Designing an antibody Fv against the FAD assembly factor SdhE

This site on SdhE, an FAD assembly factor from Gammaproteobacteria, posed a problem of mixed chemistry. An arginine-rich stretch ran into a helix carrying both acids and leucines, so a binder had to cover greasy surface while finding partners for charges of both signs.

The target sequence: MISNEERNRLCWRSRRGVLELDLLLGPFIQEMYEALTPEQRKTYALLLEQEDTDLLDWFARKKVAENDSLQKLVDIILDHA

The starting Fv: VH: EVQLVESGGGLVKPGGSLRLSCAASGFTFDYGSDHWVRQTPEKRLEWVATILLIGGRTYFPDSVKGRFTISRDNAKNSLYLQMNSLRAEDTAVYYCARDIYNGDRGEYSGLQVWGQGTTVTVSS VL: DIVMTQTPLSLSVTPGQPASISCKSSQRISSKDGKSILNWYLQKPGQSPQLLIYYASNRYSGVPDRFSGSGSGTDFTLKISRVEAEDVGVYYCMQDIQVPLTFGGGTKVEIK

The predicted pose of the binder on its target:
């Protein structure tokens, strides 16, 4: 898969219209796309399919994500700060 | 209901430092972000700093990056702006403002709550 | 940076008449769901700014229905159907889809 198209799609889908999420996700994917493995990029795409309220709860550590791959990625996003 | 009150403004010489405070009262912090926005003498509004409630990440425009820092003390419900190496162009009224998500369906935009402002004058 | 351009710079309006303010962004400010992340604020004399409209067209709590926002993409409009004395002040648009957060230059509305 050509990384430019996937990168652009992931960046676009990170623009959720929720300021706190946009400021967490936007910089992360723009800066970290190349450093993620193909599997992590697929997990990020799955993360973007989740509800905004679930994402907020996971990033605020009020809830644990449903599977280990999502939770590991949540931790990576929080550590990128 | 959330209320924000700024303090710490004053007159300072170029190259000096000031620390602005913003005391919050009302609802406790849940999700959202805190901001400093300044209004120049020409009445332009300029974003100055953001700190996210989640993770504490901070953001600054190039005009103040490296000179200003933003921090939050959750125990005191307070937001701070440390301003160093002040310049004449930093003269403005400084507002703290909050984008909050408090019990809603997670949909929010804009800066819903603003303080009254505190004036910073940088002059010889 | 996304440049927000407001027109006109000022309006002088007879009470009860409509007013219209334009805001144009230098690039699209849409979310993945097509929401326009465009806010409108009013700063009344001697007060801090207050949020009027978010997501281009949603009135914030307590804002009278004579205020309406419209537009998408890069072109946005705030309308006041009948201007009242309490509507005097400076109106600003703002985008918060990305940093730096940027405001329009302001539109001063006066009664005359």
């Amino acid at each position: 898969m050509i990384s430019n198209e996937e990168r652009n799609r992931l960046c676009w889908r990170s623009r959720r219209g929720v300021l706190e999420l946009d400021l967490l996700l936007g910089p992360f994917i723009q800066e970290m796309y190349e450093a993620l493995t193909p599997e992590q990029r697929k997990t990020y795409a799955l993360l973007l399919e989740q509800e905004d309220t679930d994402l907020l709860d996971w990033f605020a550590r009020k809830k644990v994500a449903e599977n280990d791959s999502l939770q590991k990625l949540v931790d990576i996003i929080l550590d990128h700060a | 209901e959330v209320q924000l009150v700024e303090s710490g403004g004053g007159l300072v010489k170029p190259g000096g430092s000031l620390r602005l405070s913003c005391a919050a009262s009302g609802f406790t912090f849940d999700y959202g972000s805190d901001h400093w926005v300044r209004q120049t003498p020409e009445k332009r509004l300029e974003w100055v700093a953001t700190i996210l409630l989640i993770g504490g990440r901070t953001y600054f425009p190039d005009s103040v990056k490296g000179r200003f820092t933003i921090s939050r003390d959750n125990a005191k419900n307070s937001l701070y702006l440390q301003m160093n190496s002040l310049r004449a162009e930093d003269t403005a009224v400084y507002y703290c403002a909050r984008d909050i998500y408090n019990g809603d369906r997670g949909e929010y935009s804009g800066l819903q709550v603003w303080g009254q402002g505190t004036t910073v004058t940088v002059s010889s | 940076d996304i440049v927000m351009t407001q027109t006109p710079l000022s309006l002088s309006v007879t009470p009860g008449q409509p007013a219209s303010i334009s805001c144009k962004s230098s690039q699209r400010i849409s979310s993945k769901d097509g929401k326009s992340i465009l806010n409108w604020y009013l700063q009344k004399p001697g007060q801090s700014p207050q949020l009027l409209i978010y997501y281009a067209s949603n009135r914030y709590s307590g804002v009278p229905d004579r205020f309406s926002g419209s537009g998408s993409g890069t072109d946005f409009t705030l309308k006041i159907s009948r201007v009242e004395a309490e509507d005097v002040g400076v109106y600003y648009c703002m985008q918060d889809i990305q940093v730096p957060l940027t405001f329009g230059g302001g539109t001063k509305v006066e009664i005359k």

All structures and binding outcomes described here were computed, and none was measured. Numbering is sequential along each chain and follows no antibody scheme. Binder residues are marked heavy or light, and unmarked residues belong to SdhE.

At the start, heavy CDR-H2 sat over E20 and the nearby leucines, heavy CDR-H1 faced L56 through K62, and light CDR-L1 lay along R13 through G17. Each candidate was made from and compared with the parent, meaning the best design so far.

The first candidate carried light Y55->K in CDR-L2, where the tyrosine had hydrogen-bonded to the backbone of G17. Predicted binding was about the same, and the parent stayed. The lysine found no lasting partner, which suggested that this hydrogen bond contributed little on balance.

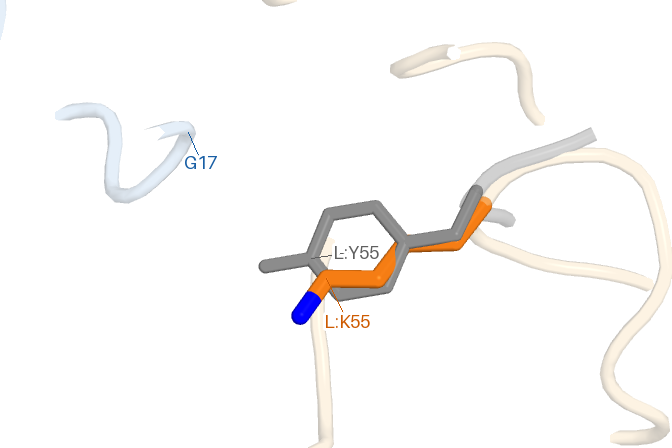
Light Y55->K near G17, with the old side chain in gray, the new one in orange and target residues in blue. Only one of the repeated predictions is pictured each time, with dashes for its possible hydrogen bonds; the text counts only contacts that most of the models share.

Heavy R57->L replaced a CDR-H2 arginine that rested against A81. The modelled interface neither improved nor deteriorated, so the mutation was left behind. Leucine also reached A81, a contact that apparently needed only hydrocarbon, which both side chains could supply.

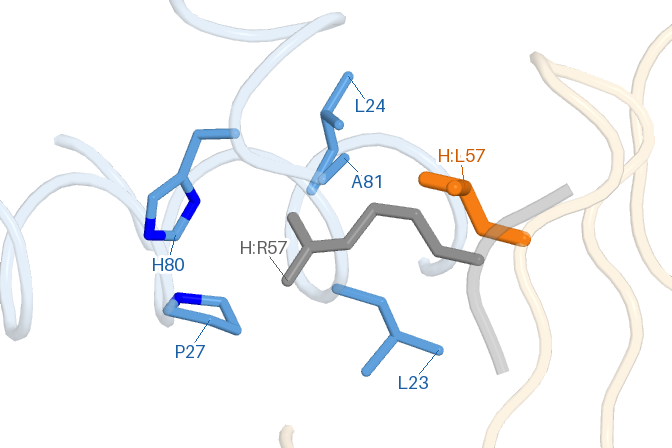
Heavy R57->L with L23, L24, P27, H80 and A81.

Heavy Y108->M changed a CDR-H3 tyrosine that lay against V18. This candidate was predicted to bind about as well as the parent and was not adopted. Methionine lost V18 and only grazed G17, so the ring's contact was probably a minor one.

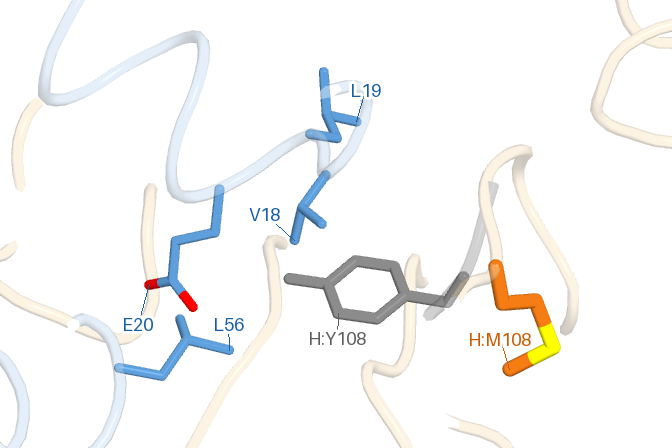
Heavy Y108->M with V18, L19, E20 and L56.

Light I29->L altered a CDR-L1 residue at the very edge of contact with R15. The prediction was essentially unchanged, and so the parent remained. Leucine made no consistent contact, and moving a methyl branch so far from the action presumably mattered little.

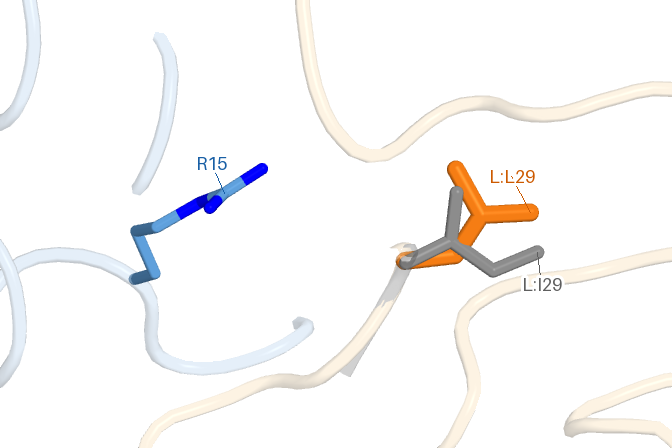
Light I29->L beside R15.

Light S31->Y and light K32->Q came together. The serine had touched R16. The lysine had lain along R13 and R16, close to the latter's positive charge, and shared a main-chain hydrogen bond with R15. The pair was predicted to weaken binding and was dropped. The new tyrosine leaned on R15 and hydrogen-bonded to it, but the glutamine kept none of the lysine's contacts. Losing that hold may have outweighed the relief of charge repulsion, although neither mutation was tested alone.

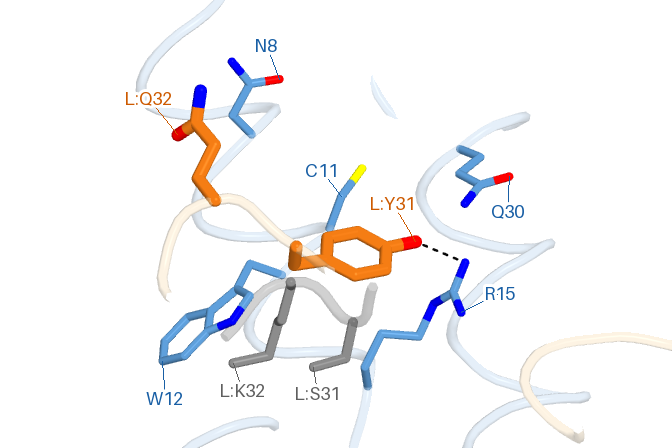
Light S31->Y and light K32->Q near W12 and R15, with the old binder overlaid on the new pose.

Heavy D30->Y was combined with heavy D99->E. The first aspartate had formed a salt bridge with K62, and the second had just brushed L19. Computed binding stayed level, and neither mutation was kept. The tyrosine had no stable contact, while the glutamate remained marginal to L19. The salt bridge seemed dispensable here, as ion pairs exposed to water often are.

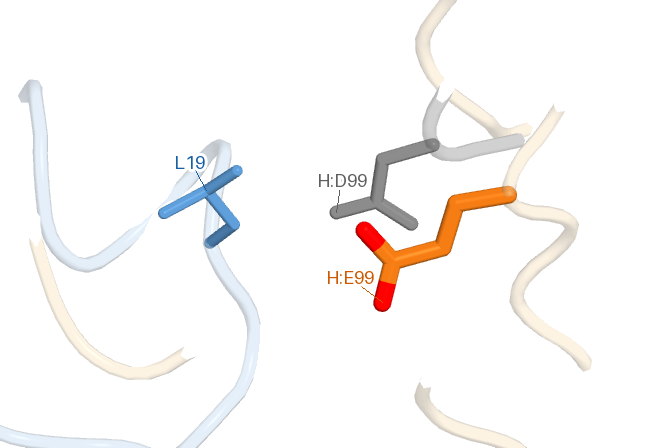
Heavy D99->E beside L19.

The next candidate paired heavy G55->K, at a CDR-H2 glycine with no regular target contact, with light K32->Y, at the lysine lying along R13 and R16. It was predicted to bind much more tightly and became the parent. Heavy K55 reached L78 and A81 and hydrogen-bonded to the L78 backbone. Light Y32 kept both arginine contacts and the main-chain bond to R15, and added W12. An aromatic ring can lie against arginine and tryptophan without bringing a repelling charge, so both mutations plausibly helped, but their shares could not be separated.

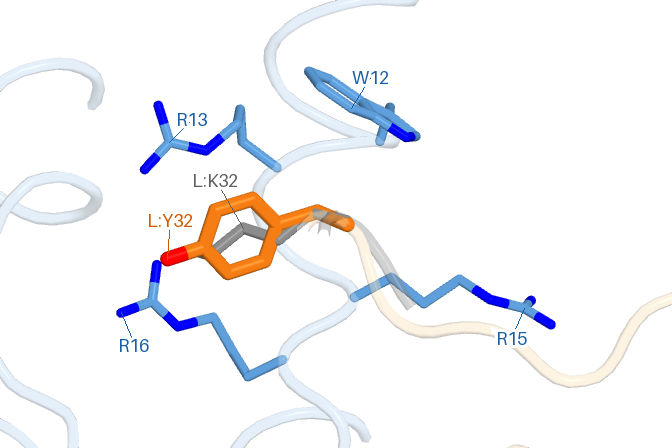
Light K32->Y with W12, R13, R15 and R16.

On that background, heavy Y101->K replaced a CDR-H3 tyrosine touching L56, and light Q98->Y replaced a CDR-L3 glutamine that skimmed R15. The modelled interface deteriorated, and the pair was discarded. The lysine formed a salt bridge with E20 and the tyrosine settled against R15, but the backbones of heavy L53 and heavy I54 lost their hydrogen bonds to E20. The lysine may have competed for a carboxylate that was already well paired.

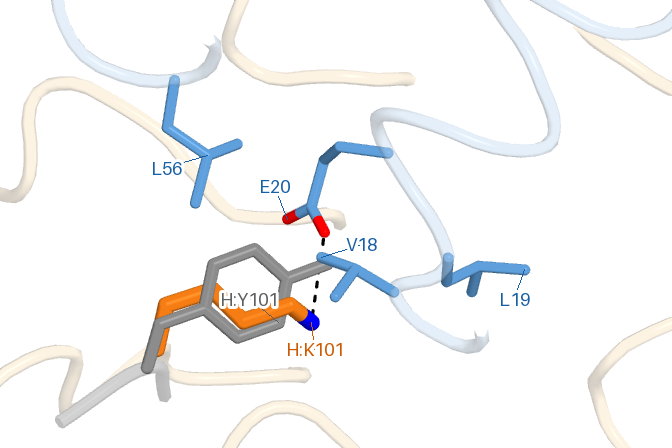
Heavy Y101->K with V18, L19, E20 and L56.

Heavy Y31->D was tried with heavy I54->P. The tyrosine had covered L56, A60 and K62. The isoleucine had nestled among E20, L24, F59 and A60 while its backbone hydrogen-bonded to E20. This candidate was predicted to bind far more weakly and was rejected. It gave no reliable binding geometry, so its contacts could not be read. Proline lacks the amide hydrogen needed for the bond to E20, a plausible cause, though the lost tyrosine could also have contributed.

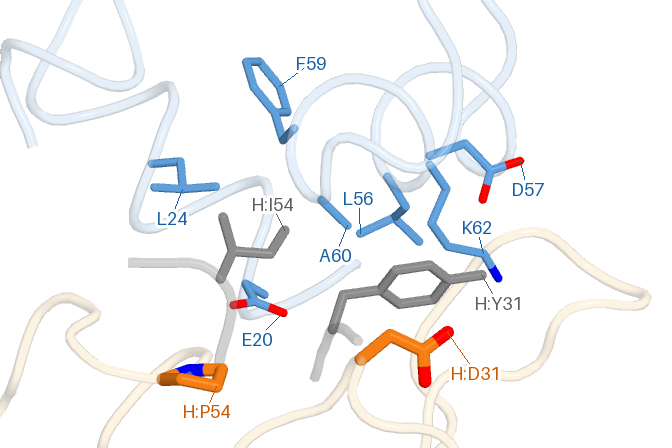
Heavy I54->P and heavy Y31->D overlaid on the parent's pose, with E20, L24, L56, F59, A60 and K62.

Heavy Y31->D, again removing the ring from L56, A60 and K62, was then paired with heavy D34->M, at a position with no steady hold on SdhE. The mutations were predicted to weaken binding and were not retained. Heavy D31 made a salt bridge with K62, and the methionine stayed out of contact. An ion pair was probably a poor exchange for the ring's broad coverage, though an indirect effect of the methionine remained possible.

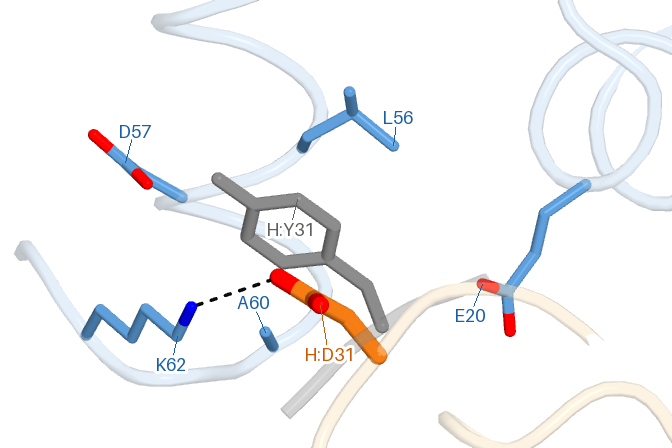
Heavy Y31->D with E20, L56, D57, A60 and K62.

Heavy I54->Y changed only the isoleucine seated among E20, L24, F59 and A60. The modelled interface deteriorated sharply, and the parent stood. Tyrosine still touched F59 and A60, reached R61 and L78, and hydrogen-bonded to R61, but both the packing and the backbone bond to E20 were gone. The ring was probably too large to fit while holding the backbone beside that glutamate.

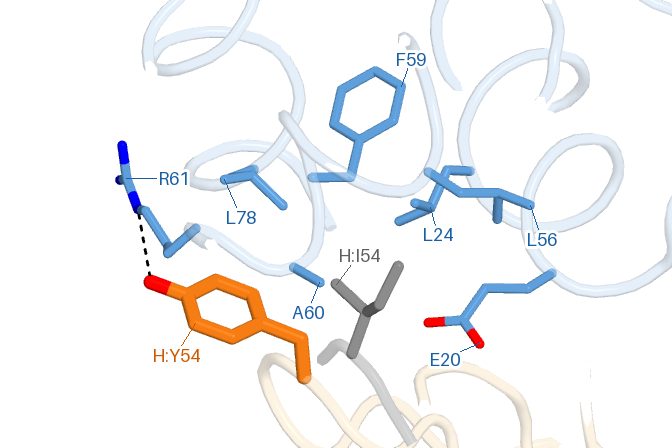
Heavy I54->Y with E20, L24, F59, A60, R61 and L78.

Light Y32->M replaced the ring lying against W12, R13 and R16. The candidate was predicted to bind more weakly, so tyrosine stayed. Methionine kept the main-chain bond and touched W12, R13 and R15, but not R16. Being uncharged was apparently not enough, and a flat aromatic face seemed to suit this patch better than a flexible chain.

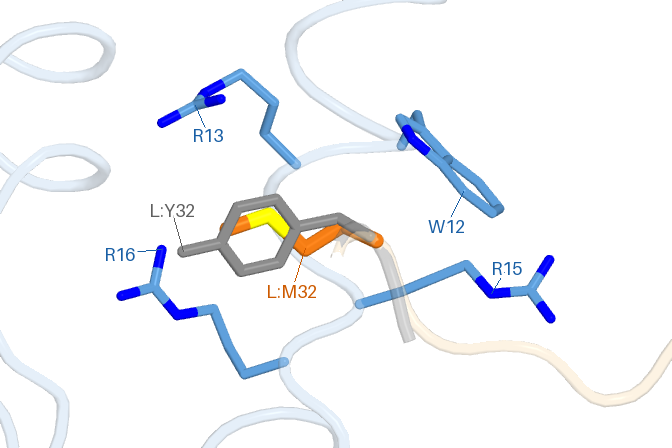
Light Y32->M with W12, R13, R15 and R16.

Heavy D30->E lengthened the aspartate paired with K62, while light Y32->K returned the original lysine in place of the ring on W12, R13 and R16. Together they were predicted to weaken binding and were set aside. The glutamate lost K62, and the lysine lost W12 and again put positive charge near R16. Since the salt bridge had been lost before without evident cost, the light-chain mutation was the likelier cause.

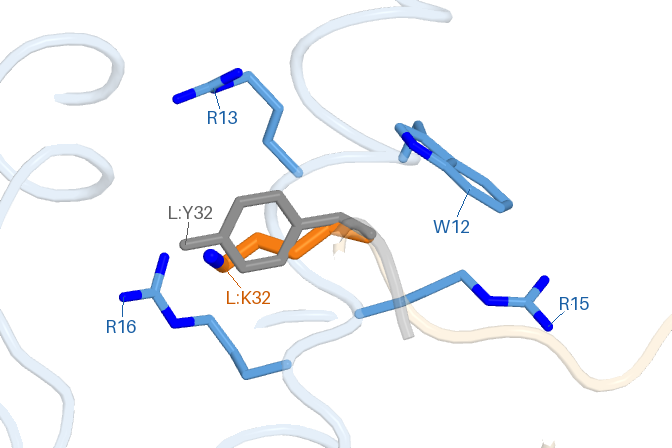
Light Y32->K with W12, R13, R15 and R16.

Heavy Y31->H and heavy Y59->W exchanged two tyrosines for other rings. The first had covered L56, A60 and K62, and the second had rested on L23 and hydrogen-bonded to its backbone. Predicted binding hardly moved, and the parent was kept. Histidine held L56 and hydrogen-bonded to D57, while tryptophan stayed on L23 without the hydrogen bond. The new rings seemed to preserve enough of the old packing.

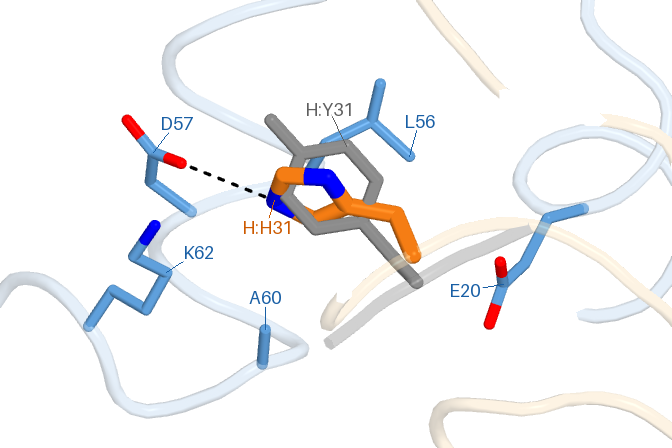
Heavy Y31->H with E20, L56, D57, A60 and K62.

Heavy I54->T put a smaller, polar side chain where isoleucine met E20, L24, F59 and A60. It was predicted to weaken binding and was not carried forward. Threonine kept the backbone bond to E20 and added one from its hydroxyl, but it no longer reached L24, and heavy L53 lost its own bond to E20. The hydroxyl probably could not make up for poorer nonpolar filling.

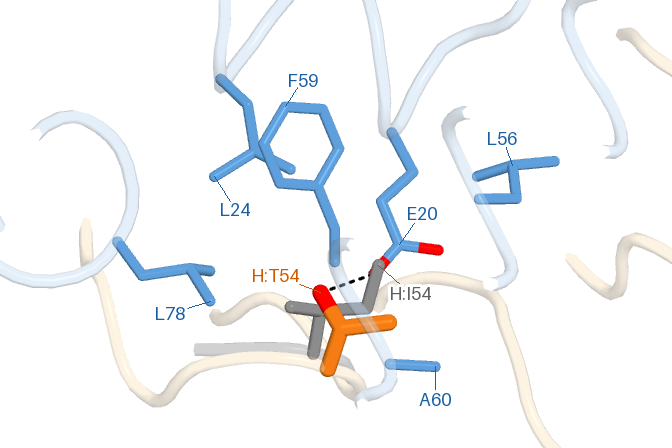
Heavy I54->T with E20, L24, L56, F59, A60 and L78.

Heavy D99->Y enlarged the CDR-H3 aspartate that only just reached L19. The candidate was predicted to bind much like the parent, which remained in place. Tyrosine made fuller contact with L19, while heavy L52 lost touch with L24. The contacts did not clearly explain why the added packing brought no gain.

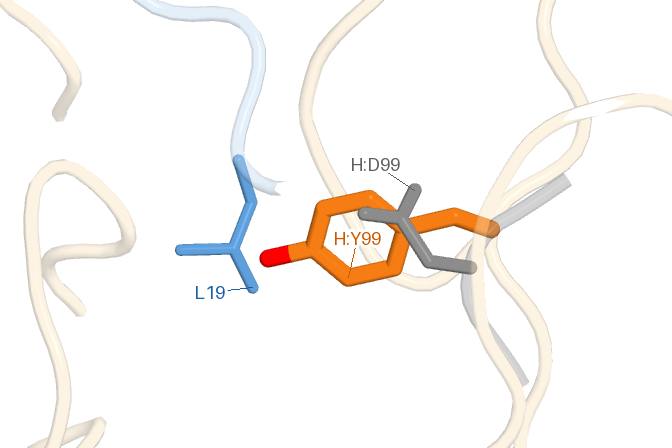
Heavy D99->Y beside L19.

Heavy L53->Y changed a CDR-H2 leucine whose only contact had been a backbone hydrogen bond to E20. The mutation was predicted to strengthen binding, and this candidate became the parent. Tyrosine kept that bond and laid its ring against A60 and K62. Heavy Y31 gained hydrogen bonds to the backbones of L56 and D57, and heavy R57 gained one to the backbone of E20, although heavy G32 lost its bond to E20 and heavy L52 and heavy I54 left L24. The likely benefit was putting an idle side chain to work while its backbone stayed engaged.

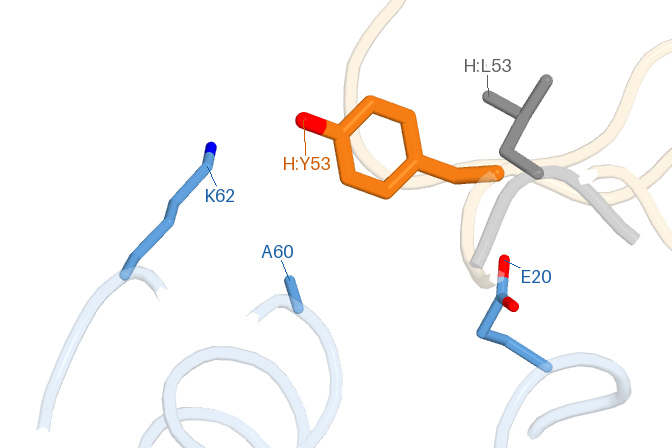
Heavy L53->Y with E20, A60 and K62.

Heavy Y31->R was combined with light I97->R. The tyrosine had covered L56, A60 and K62 and hydrogen-bonded to L56 and D57, while the CDR-L3 isoleucine had touched R15. The modelled interface was about as good as before, and the parent was retained. Heavy R31 formed a salt bridge with D57 and a hydrogen bond with T53. Light R97 still touched R15 but brought like charges together, and the backbones of light R28 and light S30 lost their bonds to it. Gains and losses may have cancelled.

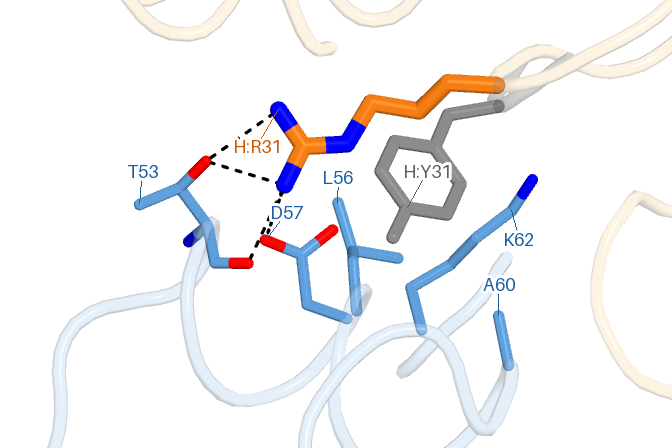
Heavy Y31->R with T53, L56, D57, A60 and K62.

The best design overall therefore carried heavy L53->Y, heavy G55->K and light K32->Y. It was predicted to bind far more tightly than the starting Fv, and its interface was modelled with confidence.

The final Fv: VH: EVQLVESGGGLVKPGGSLRLSCAASGFTFDYGSDHWVRQTPEKRLEWVATILYIKGRTYFPDSVKGRFTISRDNAKNSLYLQMNSLRAEDTAVYYCARDIYNGDRGEYSGLQVWGQGTTVTVSS VL: DIVMTQTPLSLSVTPGQPASISCKSSQRISSYDGKSILNWYLQKPGQSPQLLIYYASNRYSGVPDRFSGSGSGTDFTLKISRVEAEDVGVYYCMQDIQVPLTFGGGTKVEIK

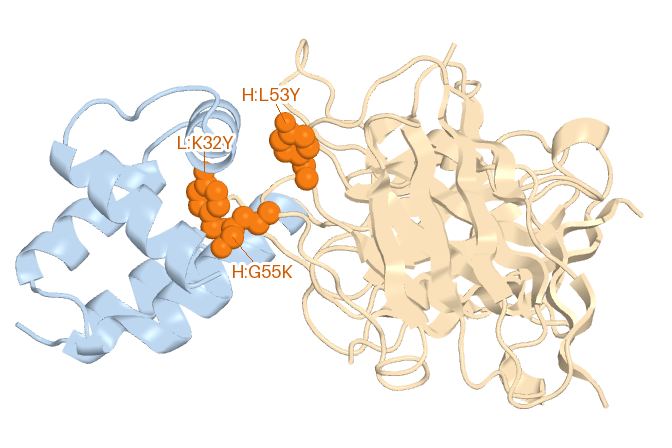
The whole final complex, with SdhE in pale blue, the binder in pale orange, and heavy Y53, heavy K55 and light Y32 as orange spheres.

Taken together, the predictions favored a binder that held E20 with the backbone of heavy positions 53 and 54. They preferred a medium-sized nonpolar isoleucine at heavy 54, against F59 and A60, and a tyrosine at heavy 53, reaching A60 and K62. Across the site they favored an aromatic ring at light 32, against W12, R13 and R16. Lysine at heavy 55 extended the interface to L78, though it was never tested alone. Heavy 31 appeared to accept tyrosine, histidine or arginine, each able to bond to D57.

The predictions argued against a bulky or small polar residue at heavy 54 and against methionine at light 32. On the less direct evidence of paired mutations, they also disfavored proline at heavy 54, aspartate at heavy 31, lysine or glutamine at light 32, and a new salt bridge to E20 that came at the expense of the hydrogen bonds from the heavy-chain backbone.